User: A histidine on one of the target's helices, beside a stretch of nonpolar side chains, marks this site on the bird protein MRP-126. The binder is a 67-residue minibinder.

Target sequence: MSKGCQTQGPLSELEKAIDVIIDVFHQYSRREGDKDTLTRKELKLLIEKQLANYLKHVKNQVSIDQIFKDLDNNKDQQLSFGEVMLLIIRVTVATHEHLHFCEDHQQQHQHQHQHQHNH

Starting binder: SNYMRALQLEMISELAKALKYMDDPEAKRILREAEEMVNGPMSKEDEWRVNLMLLKVVALILKDIHQ

Modelled complex:
């Protein structure tokens, strides 16, 4: 009995998240040029539509041009999925570090002052 | 390829920064295994498998963010 005849079952939460990342990449990469890479314009749209909240607290001065230049190692004005993965990883890690820093300071404040709003 | 290997090593280095602040043995194990694969011989299928492993670590970090 060939396992190749079974193509799907319910996806885990992690598999769904991975599928979303891949699908979002392709939503932007297929708009122009090579269907499996991002142009600068496609990267700008992806960042503005899909990463705005995470990027606003990392640095307000981060430019799309600098992001593209840092990721486009082969200088073909296109970003591969792997290069976009590095962007996603950097944003995720920066967000995690930021929230960890904020959580530690808030926890320290709560133990000292016992803040209760509107009480 | 040598380019993909360098890219994946950089991804691993970045992900390790977040794992210092997490008590997640599964994420640490996946990252260690991915690093071992990247430092050895890799087929194209292996390169894709490493990408999926690194995305799984991203998902675990996101879960930690939202707890």
């Amino acid at each position: 009995m060939s396992k190749g005849c079974q193509t799907q079952g319910p996806l885990s939460e992690l598999e769904k998240a991975i599928d979303v990342i891949i699908d979002v990449f392709h939503q932007y990469s297929r708009r122009e040029g090579d269907k499996d890479t991002l142009t600068r314009k496609e990267l700008k749209l992806l960042i503005e539509k899909q990463l705005a909240n995470y990027l606003k607290h990392v640095k307000n001065q981060v430019s799309i041009d600098q992001i593209f230049k840092d990721l486009d190692n082969n200088k073909d004005q296109q970003l591969s999925f792997g290069e976009v993965m590095l962007l996603i990883i950097r944003v995720t890690v920066a967000t995690h570090e930021h929230l960890h820093f904020c959580e530690d300071h808030q926890q320290q404040h709560q133990h000292q002052h016992q803040h209760q709003h509107n009480h | 390829s040598n380019y993909m290997r360098a890219l994946q090593l950089e991804m691993i280095s970045e992900l390790a920064k977040a794992l210092k602040y997490m008590d997640d043995p599964e994420a640490k194990r996946i990252l260690r295994e991915a690093e071992e694969m990247v430092n050895g011989p890799m087929s194209k299928e292996d390169e894709w498998r490493v990408n999926l492993m690194l995305l799984k670590v991203v998902a675990l970090i996101l879960k930690d963010i939202h707890q």

How do they meet?

Advisor: That histidine, H96, lies between binder helices 1 and 3. Helix 1 runs along the target's L86, I89 and V93, while helix 3 covers its L14, I18 and M85. All structures and binding effects here are computed, not measured.

User: The first mutant pairs K17R with Y21R in binder helix 1, where K17 touches target V93 and Y21 rests against target H100. What happens?

Advisor: It is far less likely to bind, by the model. No reliable pose emerges, and the two edits can't yet be separated.

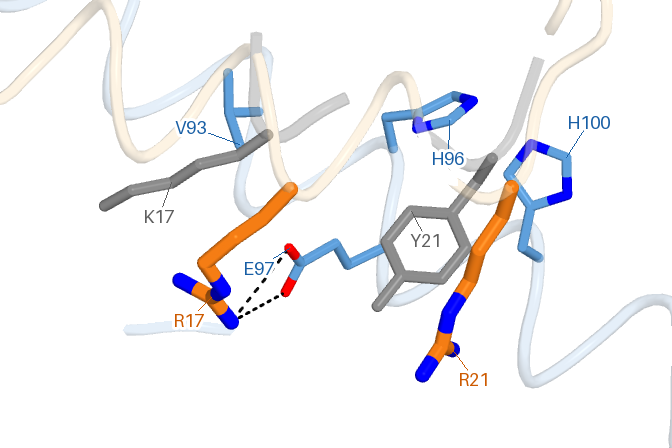
K17R and Y21R near target V93, E97 and H100, with old side chains gray, new ones orange and target residues blue. Only one of the repeated predictions is pictured each time, with dashes for its possible hydrogen bonds; the discussion ignores those that don't recur across predictions.

User: What about R29E, in helix 2, where the arginine has no lasting target contact?

Advisor: That is computed to be favorable, and becomes the current lead. The glutamate makes no lasting contact either, so the interface doesn't explain the gain.

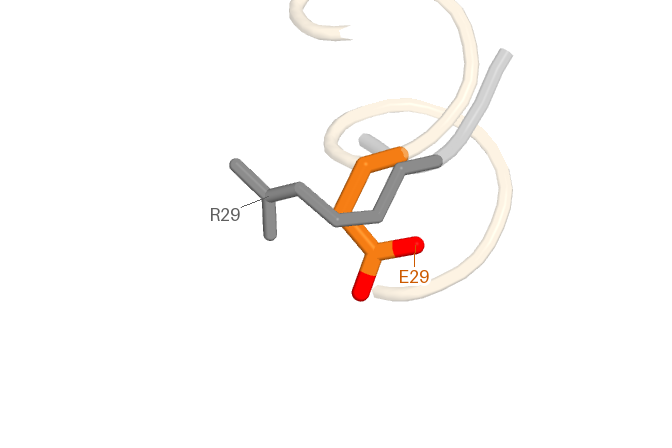
R29E, with no target residue close enough to draw.

User: And Y21R alone, replacing the ring against target H100?

Advisor: The edit is computed to be strongly unfavorable, leaving no dependable pose. A flexible arginine probably can't match the tyrosine's flat face against the histidine.

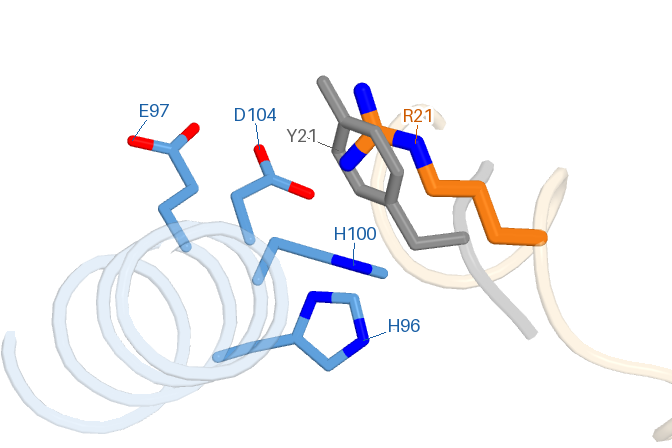
Y21R near target H96, H100 and D104.

User: Binder E14, in helix 1, lies against target R90. How does E14R fare?

Advisor: By the model, binding is much less likely. The pose is uncertain, but two arginines side by side would plausibly repel.

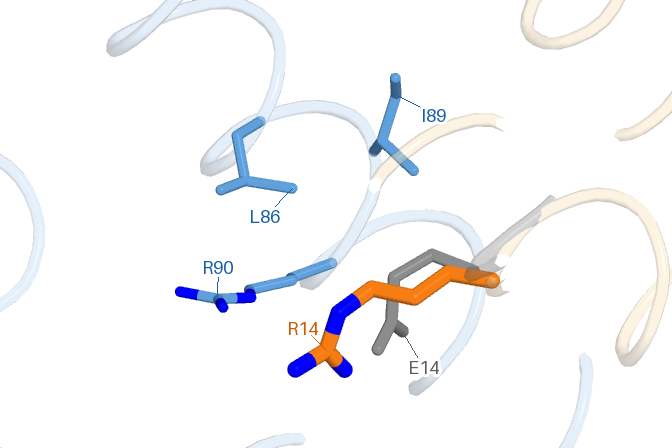
E14R laid onto the earlier design's pose, near target I89 and R90.

User: Binder L52, in helix 3, only grazes target I18 and I22. What does L52G do?

Advisor: It is computed to be very unfavorable. Glycine holds no steady contact, and binder W48 leaves target F81. Glycine may loosen the helix, which would explain a cost beyond those faint contacts.

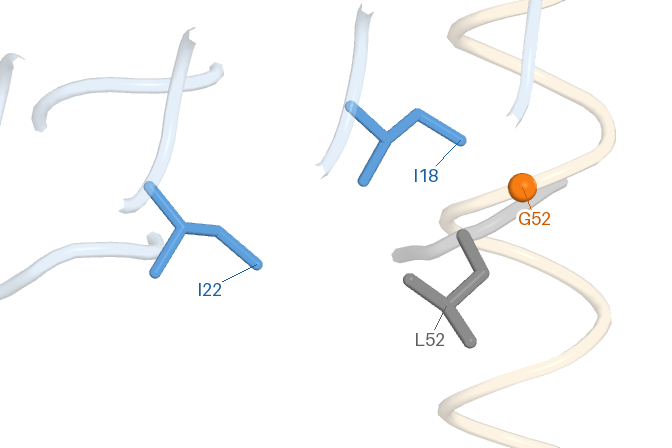
L52G near target I18 and I22.

User: Next is K17R with L62I. In the current lead, K17 brushes target V93 and E97, and L62, in helix 3, sits against target Y54 and T92.

Advisor: This mutant is more likely to bind, by the model, so both edits carry forward. R17 lies on V93 and forms a salt bridge with E97. I62 only skims its partners, and binder V58 loses target T92. The bridge may help, but neither edit is tested alone.

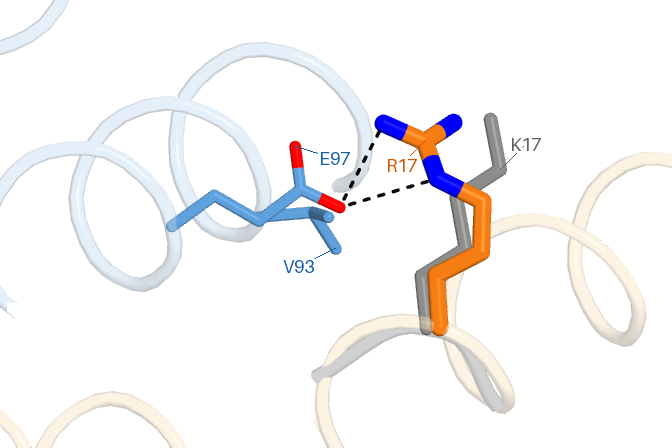
K17R near target V93 and E97.

User: Suppose R17N replaces that arginine, while N51Y replaces a helix 3 asparagine touching target M85?

Advisor: Together they are computed to be highly unfavorable, and the model finds no convincing pose. Asparagine can't form the salt bridge and tyrosine may crowd M85; either could be responsible.

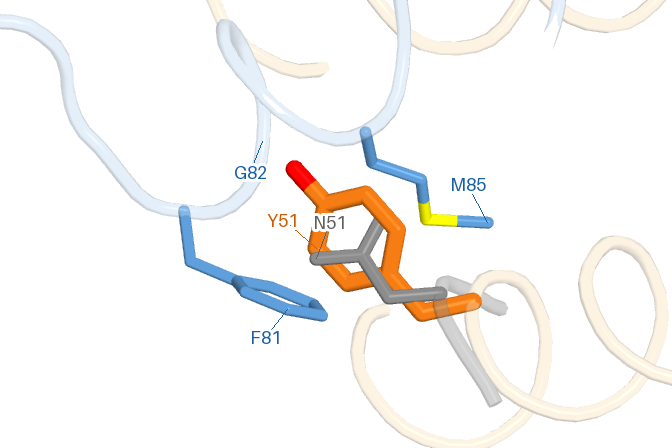
N51Y near target F81, G82 and M85.

User: What of Y21R in the current lead, where the tyrosine still meets target H100?

Advisor: Binding becomes far less likely, by the model, with no trustworthy pose. The ring seems to matter in this background too.

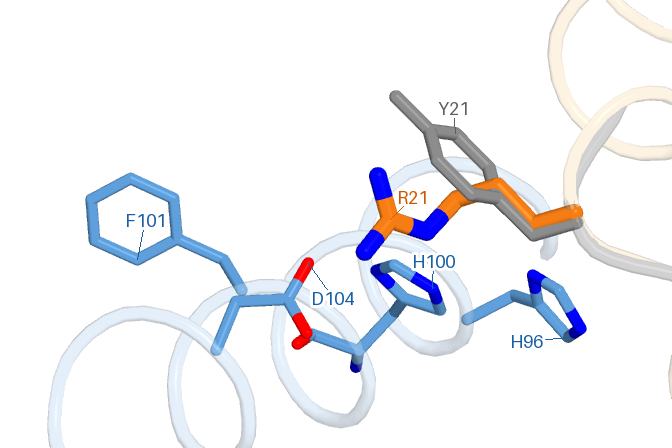
Y21R laid onto the earlier design's pose, near target H96, H100 and F101.

User: And Y21R together with L9R, at a helix 1 leucine with no steady target contact?

Advisor: The pair is computed to be strongly unfavorable. R21 does touch target H100 and forms a salt bridge with target D104, but R9 finds no partner and binder W48 loses target F81. The new bridge apparently can't make up for the ring, though L9R may add its own cost.

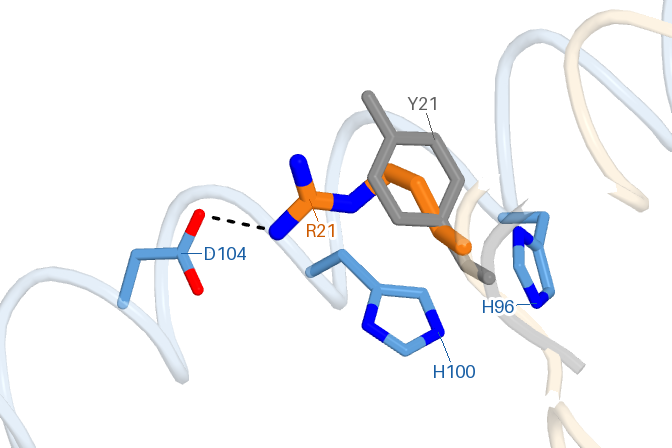
Y21R near target H96, H100 and D104.

User: Binder M11, in helix 1, nestles among target G82, M85, L86 and I89. Binder I65, in helix 3, meets target Y54, T95, H96 and L99. What about M11Y with I65W?

Advisor: The model makes this mutant much less likely to bind and can't place it reliably. Either large ring might overfill an already snug spot.

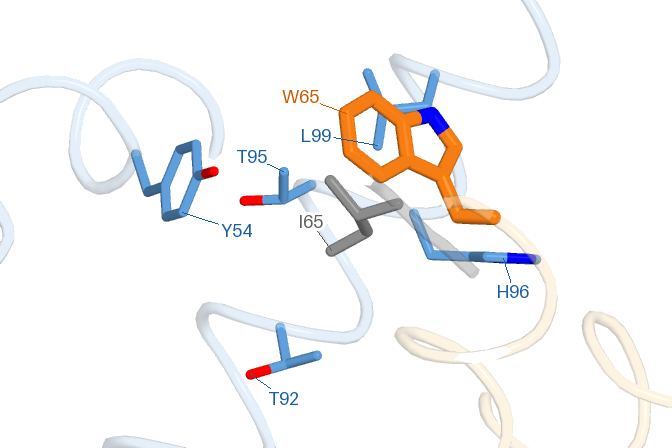
I65W near target Y54, T95, H96 and L99.

User: How about R17E, reversing the charge beside target V93 and E97?

Advisor: That is computed to be very unfavorable. E17 has no lasting contact, binder A18 loses target H96, and binder W48 loses target F81, although binder Y21 gains a backbone hydrogen bond with target H100. Repulsion from E97 is the likely cause.

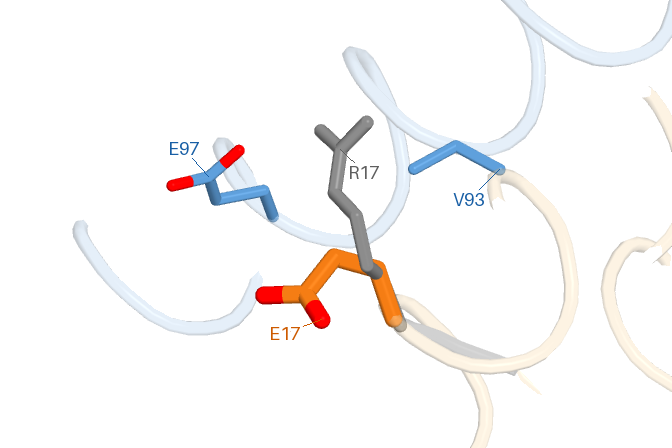
R17E near target V93 and E97.

User: Binder L55, in helix 3, sits among target I18, I21, I22, F81 and M85. What does L55F give?

Advisor: A mutant far less likely to bind, by the model. The phenylalanine keeps only I18 and M85, while binder W48 and N51 lose target F81 and M85, respectively. The pocket is nonpolar, but a rigid ring seems the wrong shape for it.

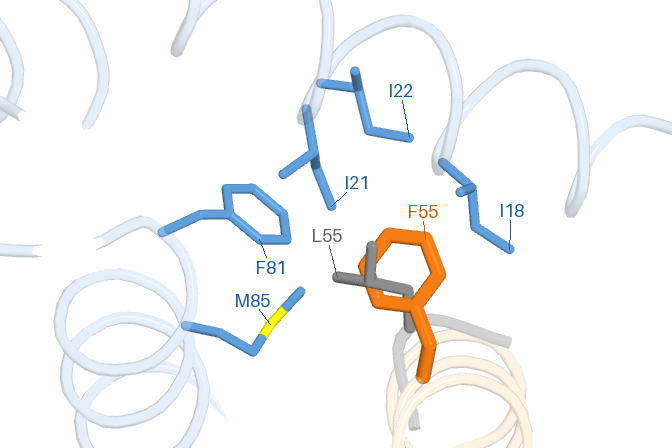
L55F near target I18, I21, F81 and M85.

User: One turn along, binder A59 touches target L14. And A59V?

Advisor: It is computed to be favorable and joins the current lead. Valine keeps L14 and also reaches target A17, probably filling nonpolar space that alanine leaves open.

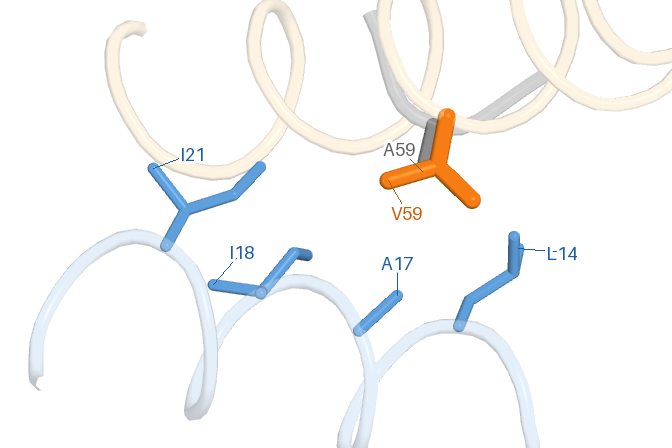
A59V near target L14 and A17.

User: What if R17H replaces the arginine that lies on target V93 and pairs with target E97?

Advisor: The edit is computed to be about neutral, and R17 stays. Histidine only brushes V93 and lacks the salt bridge, while binder E14 gains one with target R90. The E97 bridge therefore looks dispensable, perhaps because the other compensates.

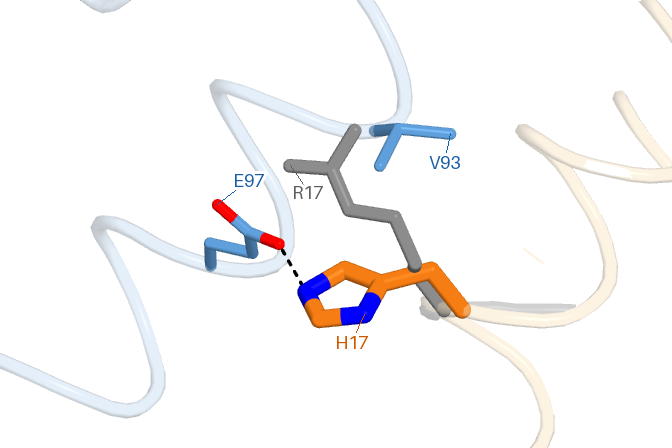
R17H near target V93 and E97.

User: Binder V59 touches target L14 and A17, and binder I62 touches target T92. How do V59E and I62Q do together?

Advisor: By the model, they leave the binder far less likely to bind, with no settled pose. Burying polar groups against a largely nonpolar surface is probably costly, though their shares are unknown.

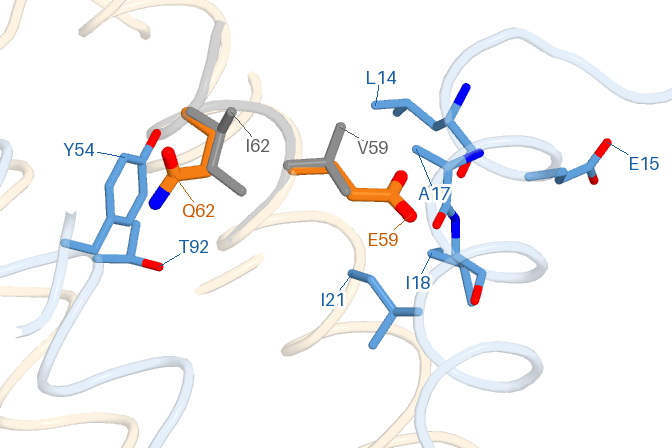
V59E and I62Q laid onto the earlier design's pose, near target L14, A17 and T92.

User: Take M22Q with L55R. Binder M22, in a loop, rests on target H96, and L55 fills the pocket by target I18, I21, F81 and M85.

Advisor: This combination is computed to be heavily unfavorable, and yields no credible pose. A charge in that oily pocket is a plausible cause, but losing the methionine could also matter.

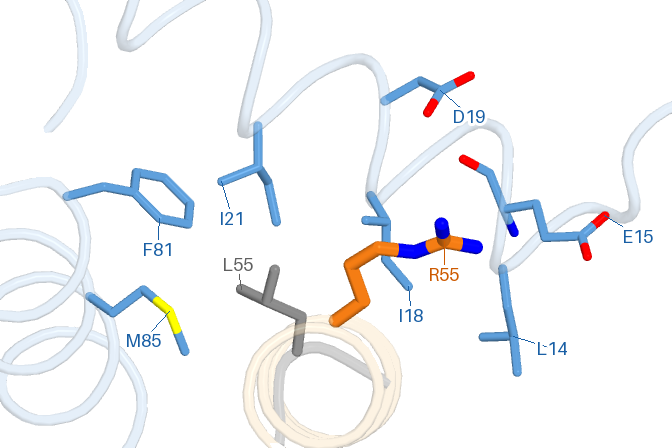
L55R laid onto the earlier design's pose, near target I18, I21, F81 and M85.

User: In helix 3, binder D64 hydrogen-bonds to target H96, and I65 touches target Y54, T95 and H96. What about D64S with I65L?

Advisor: The mutant is much less likely to bind, by the model. S64 only grazes H96, and L65 touches H96 and target L99 but not Y54 or T95. Binder A18 also loses H96, and binder K56 loses target I18. The missing hydrogen bond, the altered branching or both may be responsible.

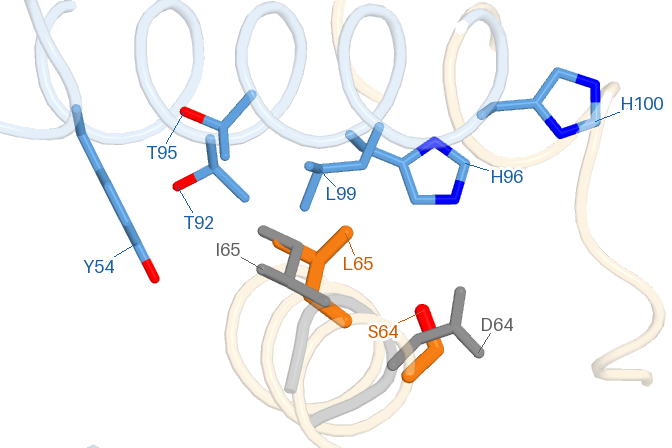
D64S and I65L near target Y54, T95, H96 and L99.

User: Which design comes out best overall?

Advisor: The one carrying K17R, R29E, A59V and L62I. By the model, it is far more likely to bind than the start, and its interface is predicted with confidence.

Final binder: SNYMRALQLEMISELARALKYMDDPEAKEILREAEEMVNGPMSKEDEWRVNLMLLKVVVLIIKDIHQ

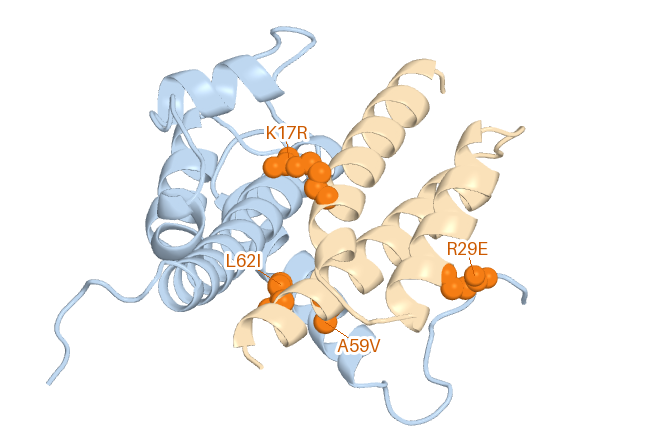
The final complex, target pale blue and binder pale orange, with side chains that differ from the start as orange spheres.

User: So what does this target want from a binder?

Advisor: The predictions favor closely fitting aliphatic side chains on its nonpolar surface: binder L55 in the pocket around target I18 and F81, V59 against target L14 and A17, and L52 alongside. Binder M11, by target M85 and I89, and I62, by target T92, also carry the interface, though they are changed only in pairs.

Around the target's histidines, the predictions favor binder Y21 against H100 and, less certainly, D64 and I65 at H96. Binder E10 and E14 suit the positive charge of target R90, and arginine or histidine at binder position 17 suits target V93 and E97. Binder Y3 and H66 add hydrogen bonds to target E83 and Y54, but go untested.

The predictions argue against like charges facing target R90 or E97, arginine at binder position 21, glycine at 52 and phenylalanine at 55. On the weaker evidence of paired edits, they also discourage bulky rings or polar groups in the tightly packed nonpolar positions.